# Designing a minibinder against an ImpA N-terminal domain-containing protein

The target is an ImpA N-terminal domain-containing protein from Pseudomonas, possibly just one domain of it.

Target sequence: MSEVEGLITRLQQCADGFRLGHDVEAAMTMVQLIEAAQAVIDSAAPEQRQDWEALLGLMFECQQGQNWLALADYLQYECVELLRCVGIR

Starting binder: LRRFRRRRNRRDTHVRIYLFRAIRLLVRKLRKALKEASSSSSSLSTLIRIKFLLFVIIQLYEKQLKQ

All structures and effects on binding described here are computed predictions, not measurements.

## The two binder helices

Could the binder edits p.Leu25Glu/p.Leu44Asn/p.Phe52Ser weaken the interaction with the target?

Result: Yes, they are predicted to weaken it. All three replace hydrophobic side chains with polar ones, but neither design can be placed reliably on the target, so contacts offer no explanation. The starting binder remains the incumbent, the best design so far.

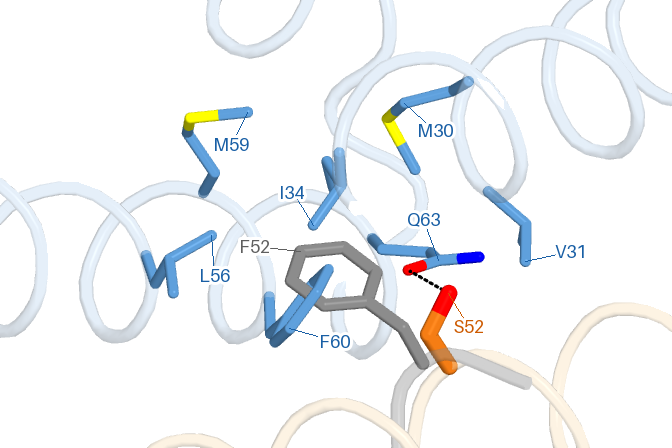
The p.Phe52Ser edit near target Ile34, Leu56 and Phe60, with the old side chain gray, the new one orange and target residues blue. Dashes in these pictures mark polar contacts in a single prediction; the discussion ignores those that don't recur across predictions.

If p.Val15Arg/p.Gln59Met were made, would you expect a stronger or weaker binder?

Result: Stronger, by prediction, and both edits are carried forward. The binder now has a credible pose, with its Met59, on helix 2, against target Val24, Ala27 and Trp68. A flexible, nonpolar methionine plausibly suits this patch better than glutamine. Binder Arg15, on helix 1, makes no lasting contact, although neither edit is tested alone.

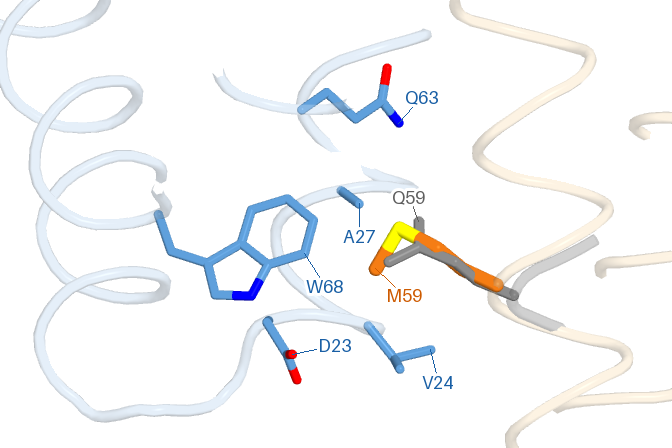
The p.Gln59Met edit beside target Val24, Ala27 and Trp68.

## The face of helix 2 and its helix 1 neighbours

Does the p.Ala22Glu/p.Ile48Leu/p.Phe52Tyr variant lose or gain affinity relative to the incumbent?

Result: It loses a great deal of predicted affinity. In the incumbent, Ala22 grazes target Met28, Ile48 rests on target Leu56, and Phe52 lies among target Met30, Ile34, Leu56, Met59, Phe60 and Gln63. The variant has no dependable pose. Added charge and polarity may suit these mostly nonpolar surroundings poorly, but no single edit can be blamed.

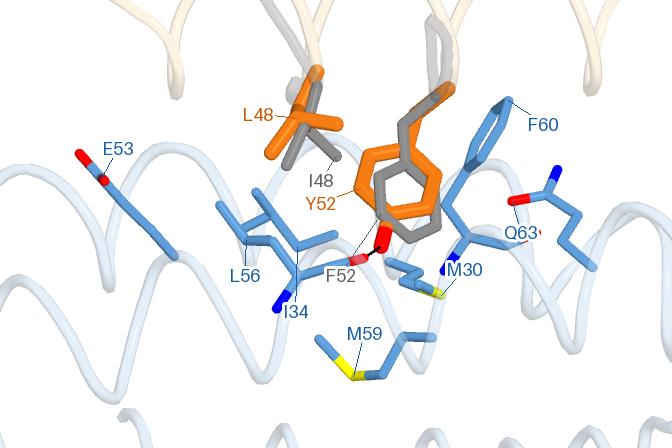
The p.Ile48Leu/p.Phe52Tyr edits with target Met30, Ile34, Leu56 and Phe60.

Could p.Arg49Phe/p.Leu53Phe weaken the interaction?

Result: Yes, the predicted weakening is large. Binder Arg49 ordinarily lies along target Ile34, forms a salt bridge with target Glu35 and hydrogen-bonds to target Gln38, while binder Leu53 only brushes target Val31. With the phenylalanines, the pose becomes uncertain. Phenylalanine cannot replace arginine's polar bonds, though extra bulk at position 53 could also contribute.

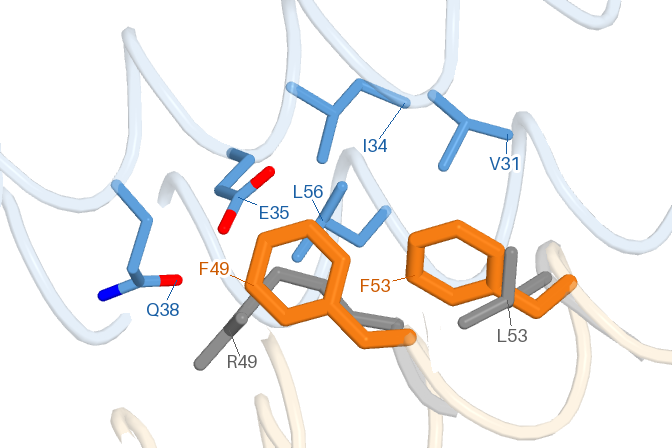
The p.Arg49Phe/p.Leu53Phe edits near target Val31, Glu35 and Gln38.

Would p.Leu26Tyr/p.Ser45Ala/p.Phe52Tyr make a stronger or weaker binder?

Result: Weaker, as modelled. Binder Tyr26 meets target Met28, and binder Tyr52 hydrogen-bonds to the backbone of target Leu56 and Phe60, though it no longer reaches target Met59. Target Gln38, however, loses its hydrogen bonds to binder positions 45 and 49, and binder Arg49 leaves target Ile34. These losses may outweigh the new contacts.

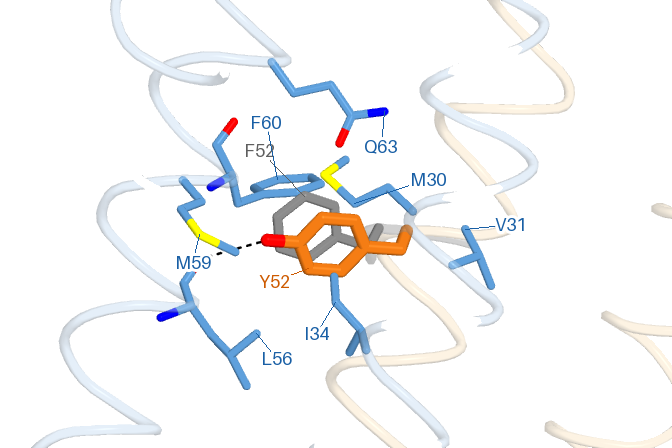
The p.Phe52Tyr edit among target Ile34, Leu56, Phe60 and Gln63.

Can you tell me whether p.Lys29Met loses or gains affinity?

Result: It loses affinity in the prediction. Binder Lys29 has no regular partner, whereas Met29 leans on target Glu35, and binder Arg49 stops packing against that glutamate. A nonpolar contact with an acidic residue is probably a poor exchange for the arginine's fit.

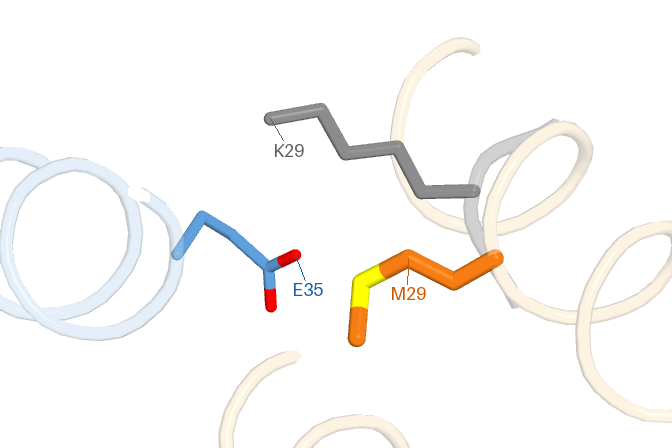
The p.Lys29Met edit beside target Glu35, with the old binder laid onto the new pose.

Might p.Tyr18Met/p.Ser45Arg/p.Lys51Arg weaken the interaction?

Result: Yes, it is expected to be far weaker. The incumbent's Tyr18 skims target Glu25 and Met28, its Ser45 hydrogen-bonds to target Gln38 and touches target Glu53, and its Lys51 lies on target Phe60. The variant cannot be positioned with confidence. Arginine may be too large for the serine's place, but the other edits could matter too.

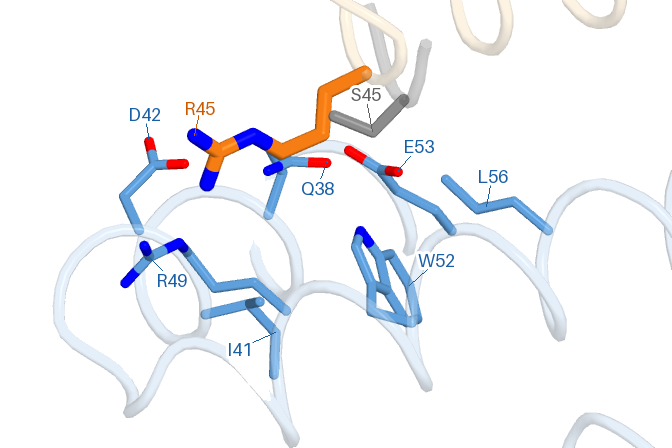
The p.Ser45Arg edit near target Gln38, Trp52 and Glu53, with the variant laid onto the earlier design's pose.

With p.Leu60Lys, would you call the binder stronger or weaker?

Result: Much weaker, by prediction. Binder Leu60 sits against target Val24 and Met28, and this edit alone leaves no trustworthy pose. The likely reason is the cost of pressing a charged group, which prefers water, onto a hydrophobic surface.

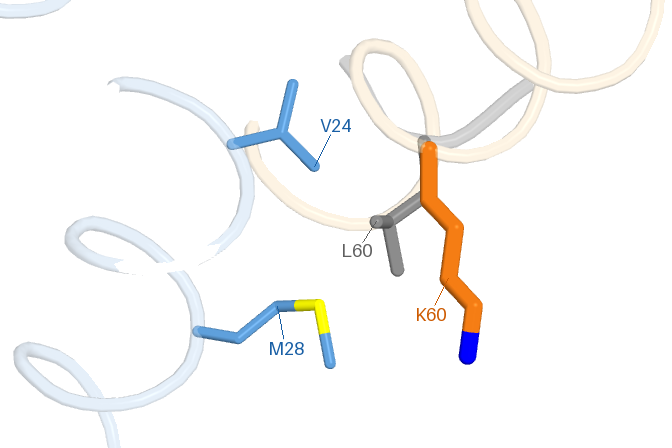
The p.Leu60Lys edit next to target Val24 and Met28.

## Around target Ile34, Leu56 and Phe60

Does p.Phe52Ile lose or gain affinity against the incumbent?

Result: It makes a large predicted gain and becomes the incumbent. Binder Ile52 keeps target Ile34 and Phe60, gives up the ring's other packing and makes a backbone hydrogen bond to target Gln63. Binder Ile48 now reaches target Gly57, while binder Val56 leaves target Met28. The smaller, branched side chain may let the helix seat more closely, suggesting that fit matters more than breadth of contact.

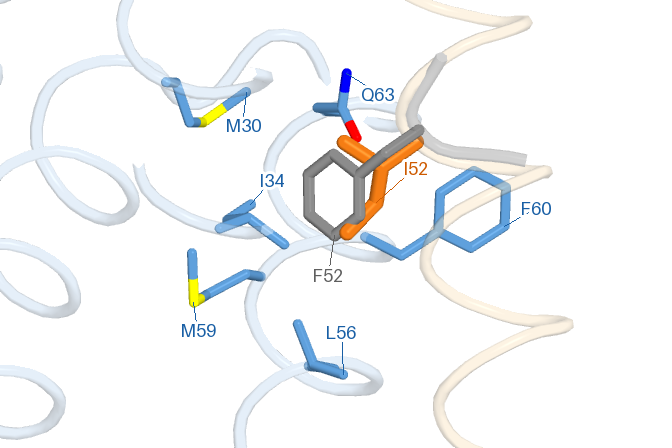
The p.Phe52Ile edit with target Ile34, Phe60 and Gln63.

Could p.Lys29Ala/p.Ile52Val/p.Lys63Ile weaken the interaction?

Result: Yes, severely, according to the prediction. Binder Val52 retains target Ile34 but loses target Phe60 and the bond to target Gln63, so valine may be too short. Binder Lys63 had a salt bridge with target Asp23 and touched target Val24; isoleucine merely grazes the aspartate. Binder position 29 also loses its faint contact with target Val31, and binder Ile48 leaves target Gly57. The edits' shares cannot be separated.

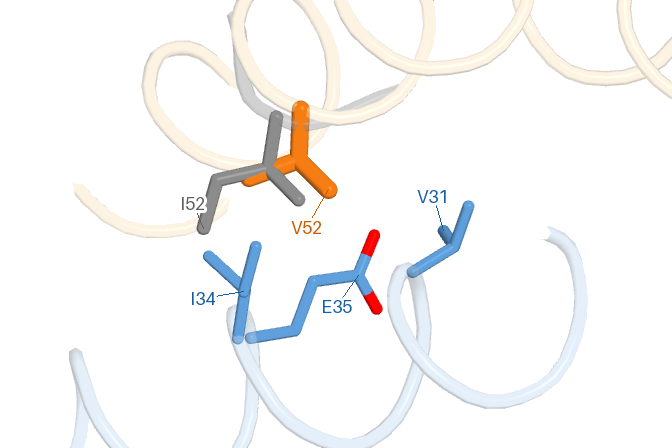
The p.Ile52Val edit near target Val31, Ile34 and Glu35, with the old binder laid onto the new pose.

If p.Leu19Ile/p.Ile48Asp were made, would the binder be stronger or weaker?

Result: Far weaker, as computed. Binder Asp48 still meets target Leu56 but not target Gly57, and binder position 19 loses its light touch on target Val24. A carboxylate against leucine is the more obvious suspect, although it is not tested alone.

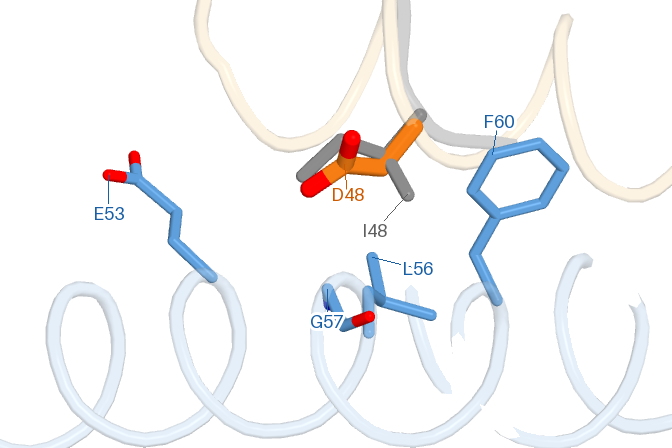
The p.Ile48Asp edit with target Glu53, Leu56, Gly57 and Phe60.

Is affinity lost or gained with p.Leu44Ile?

Result: Neither; predicted affinity is about the same, and the incumbent stays. Both side chains rest on target Glu53, so this contact seems indifferent to where the side chain branches.

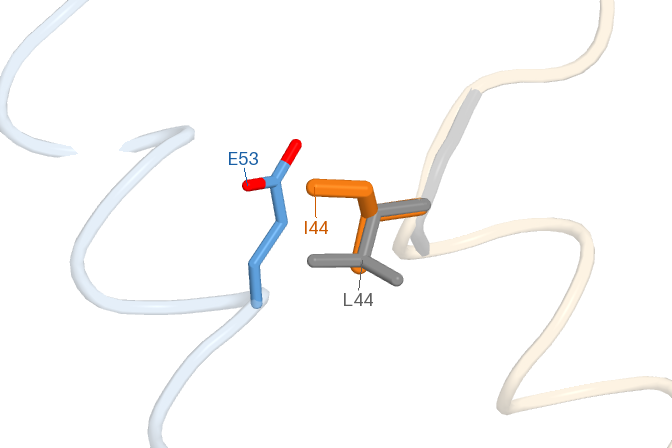
The p.Leu44Ile edit beside target Glu53.

## Around target Val31 and the periphery

Could p.Glu36Ala/p.Val56Thr/p.Lys66Ser weaken the interaction?

Result: Unlikely; it is predicted to be stronger, and all three edits are kept. Binder Thr56 preserves valine's contacts with target Ala27 and Val31, adds target Met28 and hydrogen-bonds to target Gln63. Threonine offers valine's shape with a hydroxyl, which could explain the gain. Binder positions 36 and 66 have no persistent contact before or after, but indirect contributions remain possible.

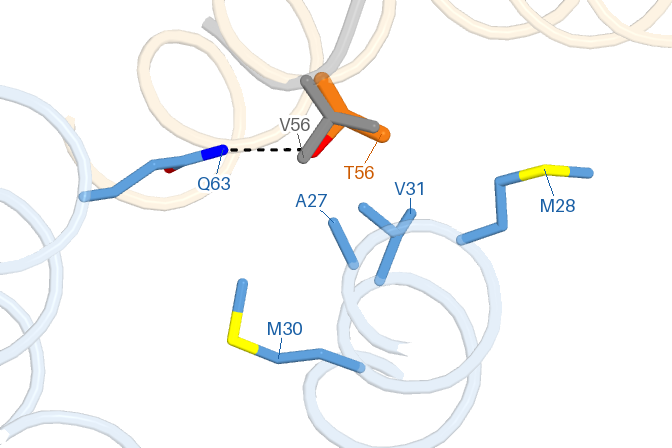
The p.Val56Thr edit among target Ala27, Met28, Val31 and Gln63.

Would you call the p.Arg11Ala/p.His14Arg variant stronger or weaker?

Result: Neither; it is modelled as comparable and is not adopted. These helix 1 positions do not steadily engage the target in either design. Added packing between binder Leu44 and target Glu53 brings no evident benefit.

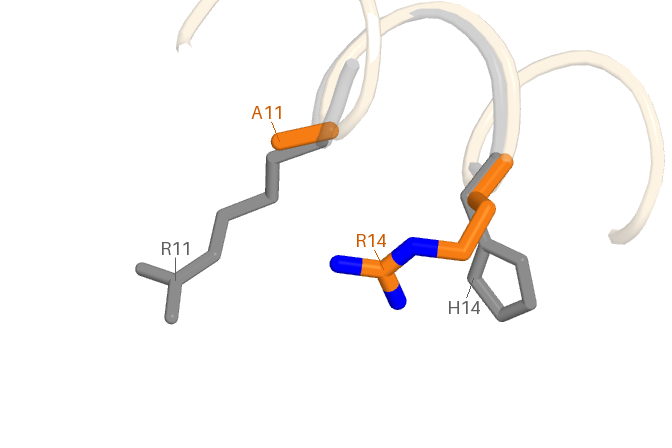
The p.Arg11Ala/p.His14Arg edits, with no target residue close enough to be drawn.

Does p.Arg49His/p.Leu53Met lose or gain affinity relative to the incumbent?

Result: It is predicted to lose affinity. Binder His49 touches target Ile34 and Glu35 and hydrogen-bonds to the backbone of target Val31, but lacks arginine's salt bridge and its reach to target Gln38 and Leu56. Binder Met53 meets target Val31 as leucine did. Binder Lys29 takes up a salt bridge with target Glu35, and binder Leu44 settles on target Glu53, apparently without making up the difference.

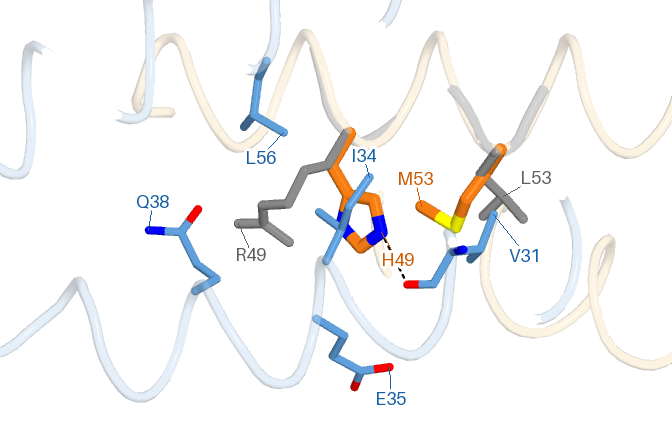
The p.Arg49His/p.Leu53Met edits near target Val31, Ile34, Glu35 and Gln38.

Might p.Leu44Ile/p.Ile50Ala weaken the interaction?

Result: Yes, weaker binding is predicted. The contacts do not explain it: binder Ile44 meets target Glu53 more fully, binder Met59 gains target Gln63, and binder position 50 has no stable target contact either way. Since p.Leu44Ile was neutral in an earlier incumbent, suspicion falls on losing Ile50, which may support the binder's own fold.

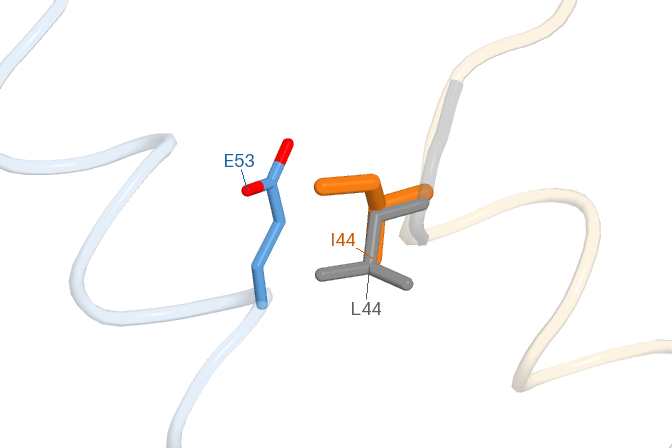
The p.Leu44Ile edit next to target Glu53.

## The whole interface

The best design carries p.Val15Arg/p.Glu36Ala/p.Phe52Ile/p.Val56Thr/p.Gln59Met/p.Lys66Ser. It has a confidently modelled interface and is predicted to bind far better than the start.

Final binder: LRRFRRRRNRRDTHRRIYLFRAIRLLVRKLRKALKAASSSSSSLSTLIRIKILLFTIIMLYEKQLSQ

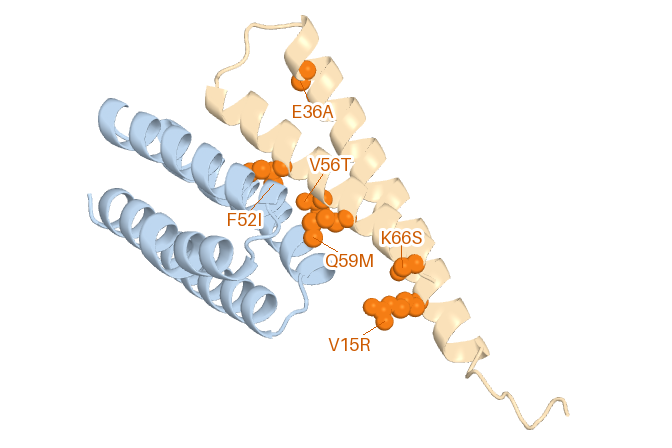
The final complex, with the target pale blue, the binder pale orange and side chains that differ from the start as orange spheres.

The predictions favor a binder that lays the largely hydrophobic face of helix 2 along the target's helices. Binder Ile48 covers target Leu56 and Gly57, and a medium-sized, branched Ile52 fits target Ile34 and Phe60, with binder Lys51 and Phe55 also on that phenylalanine. Nonpolar binder Met59 and Leu60 together cover target Val24, Ala27, Met28 and Trp68.

They also favor polar groups with specific partners: a long, positive binder Arg49 for target Glu35 and Gln38, a small Ser45 for target Gln38, and Thr56 for target Gln63.

Single edits argue against lysine at binder position 60, methionine at 29 and the bulkier phenylalanine at 52. Combined edits suggest, less firmly, avoiding an acid at 48, tyrosine or valine at 52, alanine at 50, and replacement of binder Ser45, Arg49 or Lys63.